Mutational analysis of a minibinder against a Paraburkholderia phosphatase

A lone tryptophan, accompanied by phenylalanine, methionine and several charged side chains, marked the site examined on the low molecular weight protein-tyrosine-phosphatase from Paraburkholderia. All structures and effects on binding described here were computed, and none was measured.

Target sequence: MSTSVLVLCDGNLCRSPMAAGILAHRLPELSVASAGIGAVVGHRADPLARELLIERGIDIDGHIARQVTLSMVTDATVIFVMTDVQKRFFESRYPFSTGRVFRLGHHRGIDVIDPYRKDRSVFEHVLSTIDTALDDWYVALREMNATVM

Starting binder sequence: MELKEAIKLMREQIKFFRKNGMDFFADALEDVLKLILSDKKSYKEFFKTIYFYLRFYLRLKKKKQ

The predicted pose of the binder on its target:
């Protein structure tokens, strides 16, 4: 049984689709999904997010924004959020998830900023932040996945 | 698992994680422990997390031998 990873941002249009796509690409043995805390339900990922990821050979065109549900939170082994504020809000809303919810940039003490409605250079900065953050997680995620087996 | 046993196991796991430079996992488990100690009736709500960390701890401890 593979590790279930749920990646959250607010709208589920930019940050979480990009992070989930990169993570699933690099660690295909993981079960990775994304959702939004205040999702723009039914919308595709941001055009810039899709463009930047396809330039890396990662196709997220099939992504449809969806609202995080109780069952998603209950079922996920690991939950990533983009900011410390989101982490605290989420743990308050779902106290039983404490210990399974992590800020993506935890190891660097950083938030992943929201690029929504910003230009490509902001999206590139955000993507670079996501890359750096995920690099710090790959060893831990492999170990967690081995534990679930 | 009884509450007293769960608390004891979590404290042992936190100590192991700290000793082995895994402060990230220790911090996460300390957050859980603080919540359980503040509302002891809630501890069963955390069983998924407690059992995951127990299995994780046992796996890592075996690797250190």

The binder was a helical protein of 65 residues, so all higher residue numbers refer to the target, and lower ones to the binder unless stated otherwise. Its second and third helices faced the site. Each trial was made from and compared with the best design so far, called the current lead.

Trial 1 combined D31A, F46E, Y53F and F56Y. In helix 2, Asp31 had grazed Lys87 and Thr98. In helix 3, Phe46 had rested on Pro95 and Phe96, Tyr53 had hydrogen-bonded to the Gly99 backbone, and Phe56 had touched Glu143. The variant ranked far lower and could not be placed reliably. Removing the tyrosine hydroxyl or putting charge beside nonpolar residues may have contributed.

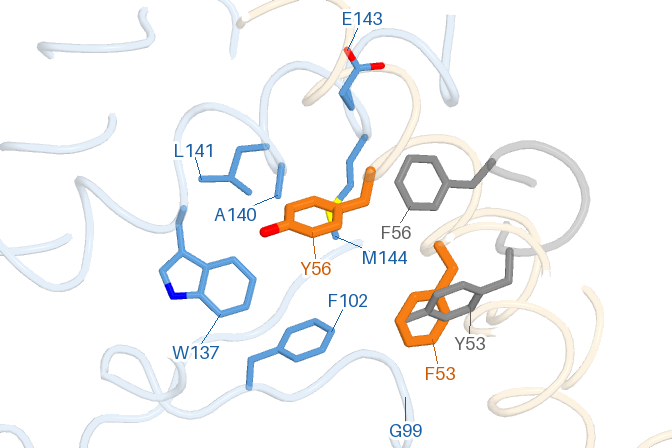
F56Y and Y53F overlaid on the earlier pose near Gly99 and Glu143, with old side chains gray, new ones orange and target residues blue. In every panel, a dashed line is a polar contact in that particular model; only those that persist from model to model count as bonds in the text.

Trial 2 introduced T49Y, F56R and R59T into helix 3. Thr49 had touched Gly99 and hydrogen-bonded to Arg100, while Phe56 lay against Glu143 and Arg59 formed a salt bridge with it. Predicted binding was much worse. No dependable pose emerged, perhaps because tyrosine crowded the target loop while threonine gave up the salt bridge.

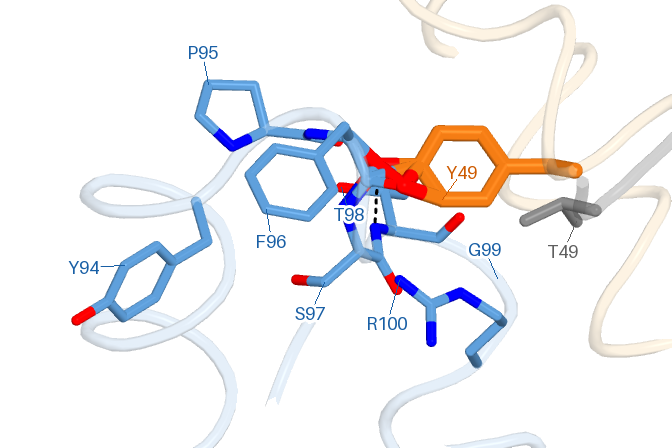
T49Y beside target Phe96, Gly99 and Arg100.

Trial 3 made M22F, F46Q and F56L. Met22, in a loop, had lacked a steady partner, whereas Phe46 had met Pro95 and Phe96, and Phe56 had met Glu143. This design ranked higher and became the current lead. Gln46 hydrogen-bonded to the Pro95 backbone and Leu56 reached both Glu143 and Thr147, while Phe22 made no lasting contact. Either helix 3 mutation could have helped, but neither was isolated.

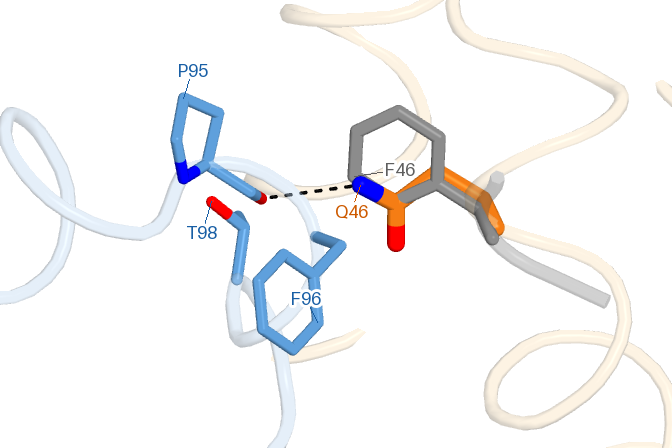
F46Q beside target Pro95, Phe96 and Thr98.

In trial 4, A28G removed a helix 2 methyl group that had pressed against Gly99 and Phe102. The mutation was predicted to stabilize the complex and was kept. Glycine hardly touched either residue, but Asp27 gained a hydrogen bond to His106 and Lys48 no longer lay near the like-charged Arg100. Losing the methyl probably let the binder settle more favorably.

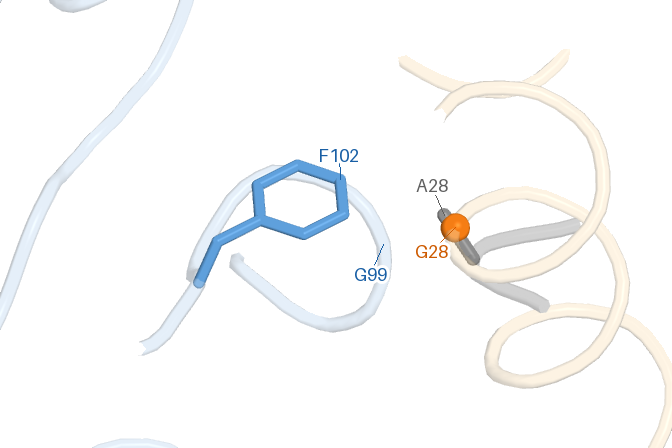
A28G opposite target Gly99 and Phe102.

Trial 5 tested R59H. Arg59 had formed the Glu143 salt bridge, hydrogen-bonded to that residue's backbone and to Thr147, and lain along Ala146. The variant was a poorer predicted binder. Histidine retained the packing and a hydrogen bond to Glu143 but no salt bridge, suggesting that arginine's reach and charged, hydrogen-bonding tip mattered.

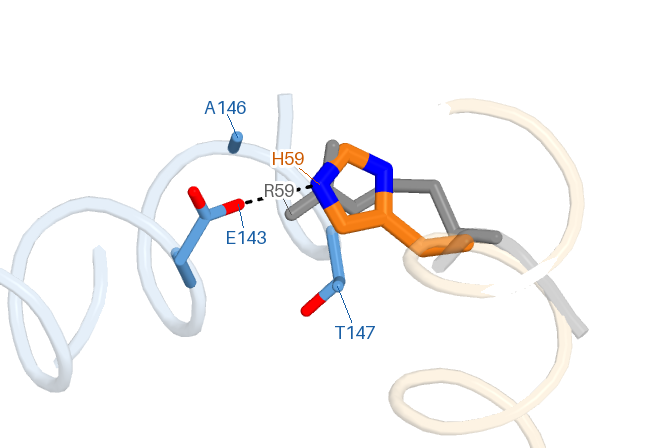
R59H near target Glu143, Ala146 and Thr147.

Trial 6 paired E12K with F24A. Glu12, in helix 1, had made no steady contact, while Phe24, in helix 2, had touched His106, His107, Asp136 and Trp137. The pair was predicted to bind better and was carried forward. Ala24 kept only Trp137, and Lys12 found no partner. The contacts did not explain the gain, although the ring may have been too bulky.

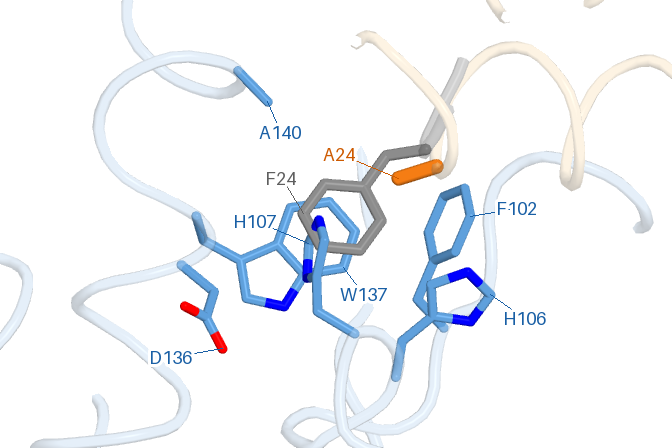
F24A among target His106, His107 and Trp137.

Trial 7 comprised D31H, E45I, F52L and R55K. Asp31 had paired with Lys87 but sat near the like-charged Glu91. In helix 3, Glu45 had grazed Phe96, Phe52 had contacted Thr77, Met144 and Thr147, and Arg55 had hydrogen-bonded to the Thr147 backbone. The result, a better predicted binder, became the current lead. His31 lay on Thr98, Ile45 on Phe96, and Leu52 among Thr77, Arg100 and Met144, while Lys55 scarcely reached Thr147. Elsewhere, Phe22 gained Ala140, and Ala24 and Phe25 gained Phe102. Less repulsion and added nonpolar packing plausibly shared the credit.

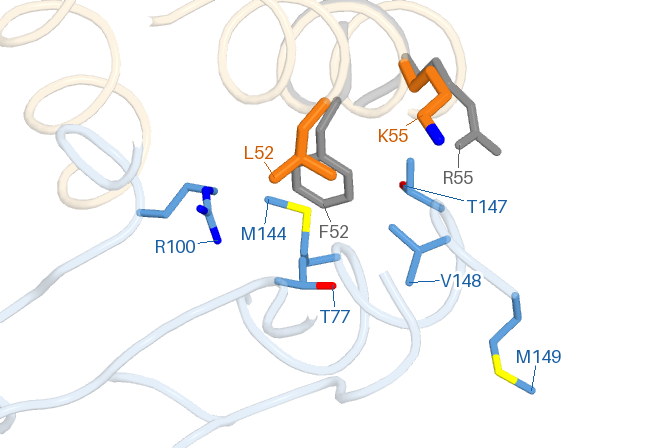
F52L and R55K near target Thr77, Arg100, Met144 and Thr147.

In trial 8, Q46D replaced the amide that had hydrogen-bonded to the Pro95 backbone. It was predicted to destabilize the complex greatly. Asp46 touched Phe96 and formed a salt bridge with Arg100, but Phe25, Ile45 and Leu52 each lost some packing. A carboxylate cannot donate a hydrogen bond to a backbone carbonyl, and the new ion pair may not have repaid the cost of partly burying its charge.

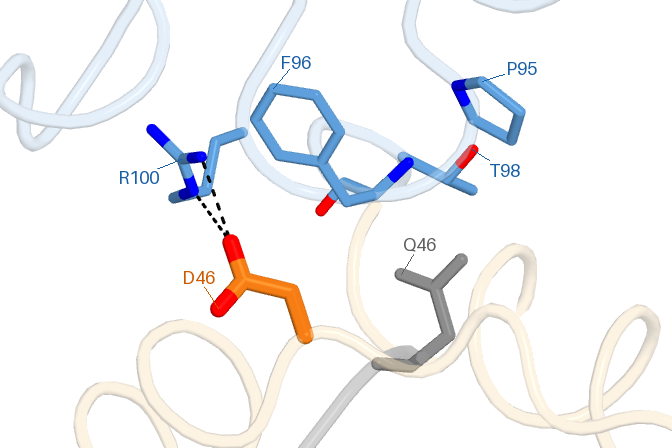
Q46D near target Pro95, Phe96 and Arg100.

Trial 9 exchanged the same glutamine for the original phenylalanine, Q46F. The ranking was essentially unchanged, and the current lead kept Gln46. The ring rested on Phe96, apparently making up for the missing hydrogen bond.

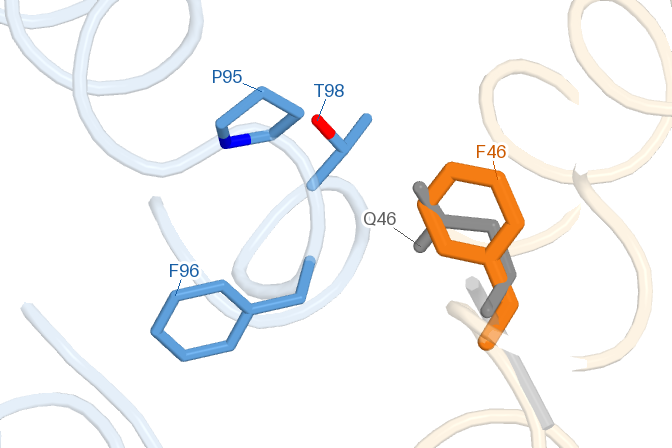
Q46F beside target Pro95 and Phe96.

Trial 10 combined F25L, Y53F and R59L. Phe25, in helix 2, had contacted Phe102, Ala140 and Met144, Tyr53 had bonded to Gly99, and Arg59 had held Glu143 and Thr147. The design ranked far lower. Leu25 kept only Met144, and Phe53 and Leu59 offered packing without polar bonds. Any of these losses could have been responsible.

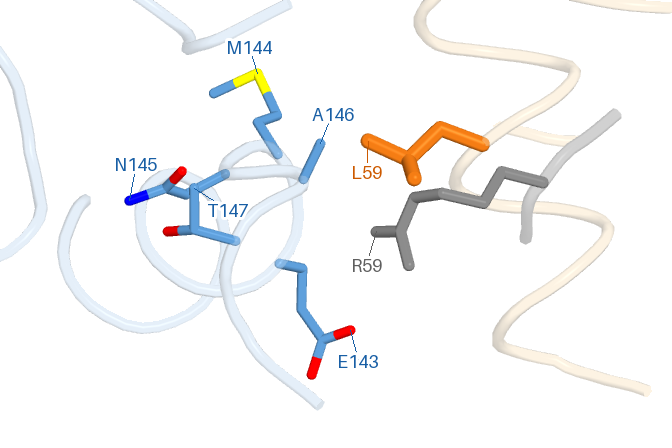
R59L near target Glu143, Met144 and Ala146.

Trial 11 introduced L56K and R59K. Leu56 had lain across Glu143, Met144 and Thr147, next to the Arg59 salt bridge. Predicted binding became much worse. Lys56 retained only Thr147, and Lys59 merely brushed the target's Met1 and Val148. Positive charge alone seemed insufficient to hold Glu143, at least with the leucine also gone.

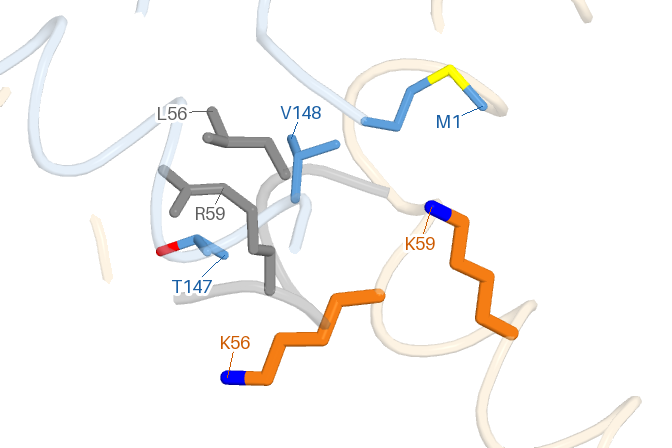
L56K and R59K near target Met1, Thr147 and Val148, with the earlier binder overlaid on the new pose.

Trial 12 made Q46V, T49N and R59W. Gln46 had bonded to Pro95, Thr49 to Arg100 and the Phe96 backbone, and Arg59 to Glu143 and Thr147. This was a far poorer predicted binder. Asn49 preserved the threonine's hydrogen bonds and Trp59 still bonded to Glu143, but the salt bridge was gone and Val46 made little contact. Those losses offered the likeliest explanation.

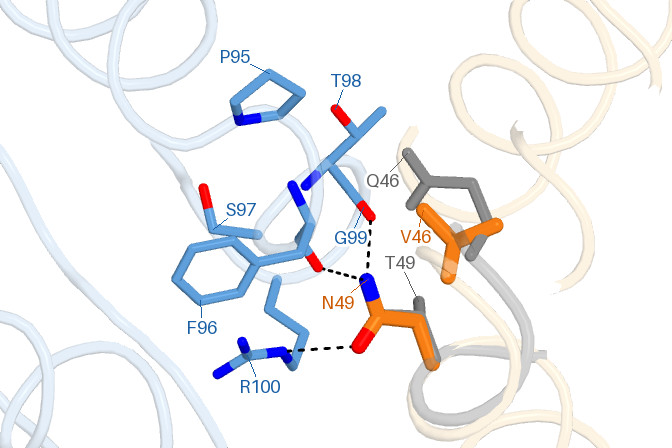
T49N and Q46V along the target segment from Pro95 to Arg100.

Trial 13 tested F25I, L35V and K48T. Phe25 had spanned Phe102, Ala140 and Met144, Leu35 in helix 2 had touched Thr98, and Lys48 in helix 3 had grazed Thr74. The variant ranked lower. Ile25 reached only Met144, Val35 nearly lost Thr98, and Thr48 just brushed Arg100. The shorter nonpolar side chains probably filled the interface less well.

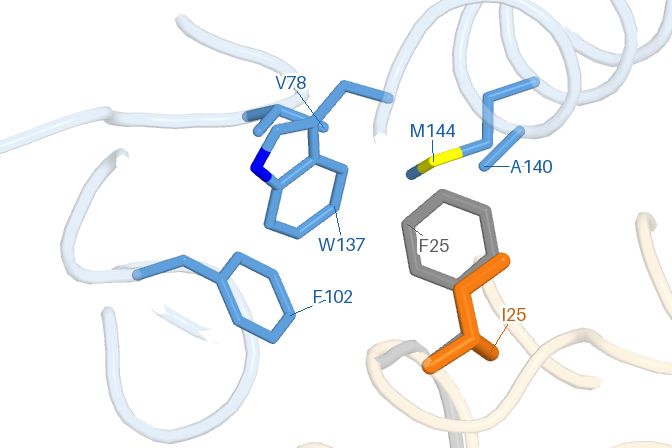
F25I among target Phe102, Ala140 and Met144.

Trial 14 comprised F22Y, A24F, H31D and Q46N. Phe22 had contacted Ala140 and Glu143, and Ala24 had sat against Phe102, His106 and Trp137. His31 had touched Thr98, and Gln46 had bonded to Pro95. Together the mutations were predicted to destabilize the complex severely. Asn46 still bonded to the target backbone, but Tyr22 nearly lost contact, Phe24 met His107, Trp137 and Ala140, and Asp31 again lay by Lys87 and Glu91. Restored bulk and repulsion may both have counted.

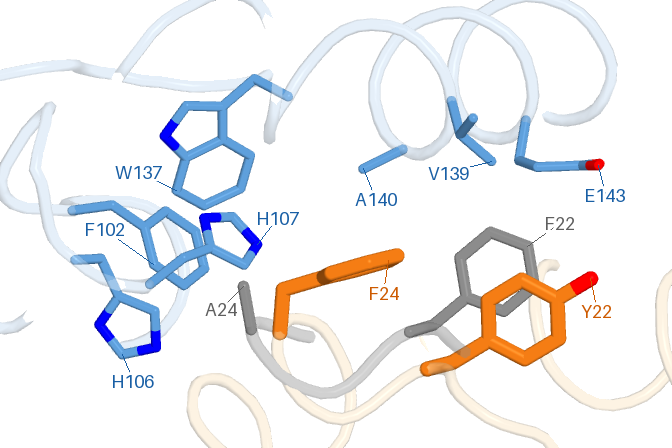
A24F and F22Y near target His107, Trp137, Ala140 and Glu143.

Trial 15 paired G28L with T49E. Gly28 had lain just off Gly99 and Phe102, and Thr49 had bonded to Phe96 and Arg100. The pair ranked far lower, with no reliable placement on the target. Both larger side chains may have been hard to accommodate near Gly99.

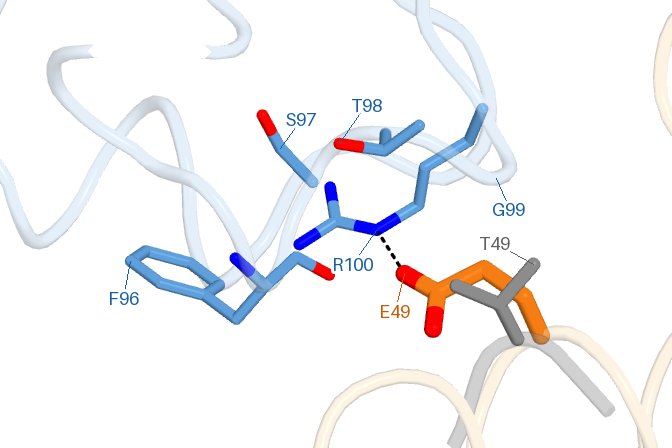
T49E beside target Phe96, Gly99 and Arg100.

Trial 16 introduced F22L and G28R, where Phe22 had touched Ala140 and Glu143, and Gly28 had skimmed Gly99 and Phe102. The design was predicted to bind worse. Leu22 kept Ala140. Arg28 formed a salt bridge with Glu91 and bonded to the Thr98 backbone, but approached the like-charged Lys87, while Thr49 lost its bond to Arg100. The new contacts apparently did not offset these costs.

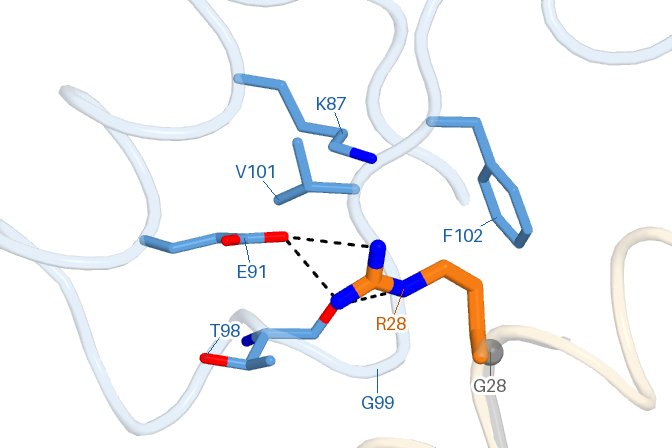
G28R near target Lys87, Glu91 and Thr98.

In trial 17, F22K alone replaced the loop ring that lay on Ala140 and Glu143. It yielded a much poorer predicted binder. Lys22 formed a salt bridge with Glu143 but left Ala140, and Ala24 and Phe25 both lost Phe102. The ring probably supported neighboring packing in a way that a flexible, charged chain could not.

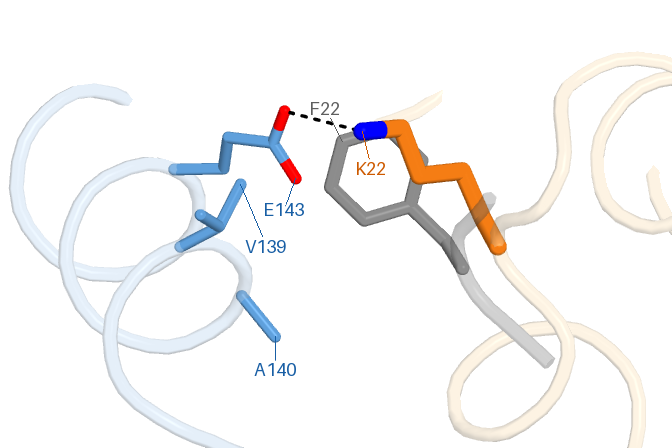
F22K beside target Val139, Ala140 and Glu143.

Trial 18 combined F22N, Q46R and L56E. Phe22 had covered Ala140 and Glu143, Gln46 had bonded to Pro95, and Leu56 had contacted Glu143, Met144 and Thr147. Predicted binding was far worse, and the pose was uncertain. Lost nonpolar surface and an acid placed near Glu143 were plausible causes.

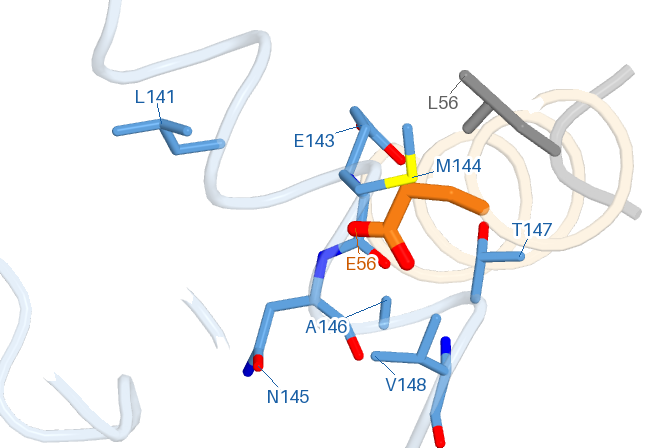
L56E overlaid on the earlier pose near target Glu143, Met144 and Thr147.

Trial 19 made A24Q, F25I and G28H along helix 2. Ala24 and Phe25 had covered the patch around Phe102, Trp137 and Met144, with Gly28 just off Gly99. The variant ranked far lower and had no well-defined pose. Larger residues at 24 and 28, with the ring lost at 25, may have spoiled the helix's fit.

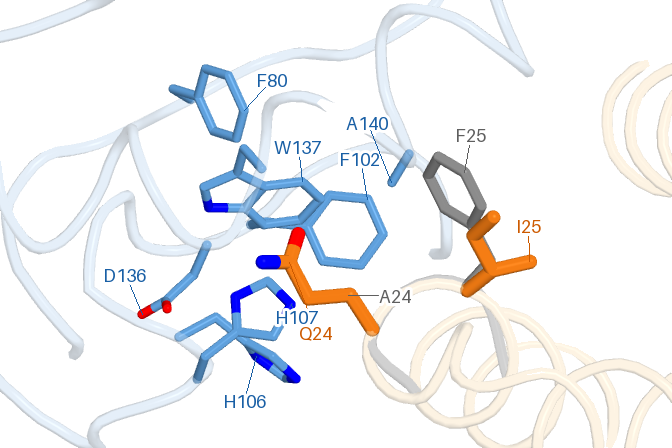
A24Q and F25I overlaid on the earlier pose near target Phe102, His106 and Trp137.

The best design overall came from trial 7. It carried E12K, M22F, F24A, A28G, D31H, E45I, F46Q, F52L, R55K and F56L, ranked far higher than the starting binder, and had a confidently predicted interface.

Final binder sequence: MELKEAIKLMRKQIKFFRKNGFDAFADGLEHVLKLILSDKKSYKIQFKTIYLYLKLYLRLKKKKQ

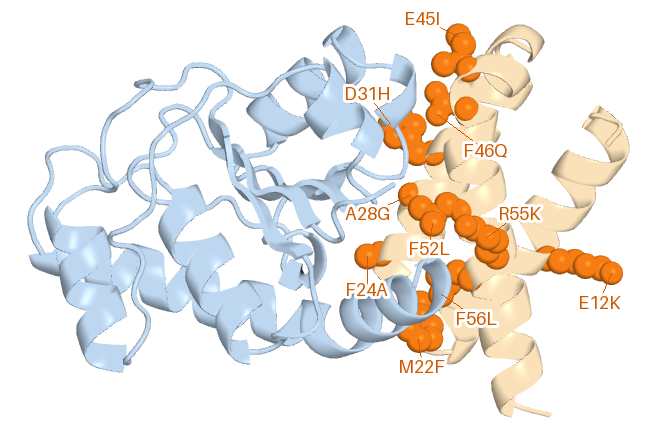
The final complex, with the target pale blue, the binder pale orange and side chains that differ from the start as orange spheres.

On the surface formed by the target's Phe102, Trp137, Ala140 and Met144, the predictions favored phenylalanines at binder positions 22 and 25 beside very small residues at 24 and 28. Asp27 bonded to His106, and His31, Val32 and Leu35 covered Thr98. Along helix 3, the favored pattern combined aliphatic side chains at 45, 52 and 56 with hydroxyls at Thr49 and Tyr53 that bonded to the target backbone, although these positions were only changed in combination. Position 46 accepted glutamine or phenylalanine, and position 59 did best with arginine, which joined Lys63 in pairing with Glu143.

The predictions disfavored bulk at 28 and probably at 24, an acid at 46, lysine at 22 and probably any charge at 56. New salt bridges were no guarantee of better predicted binding, since those formed from positions 22, 28 and 46 all came with lost packing or hydrogen bonds and a lower rank.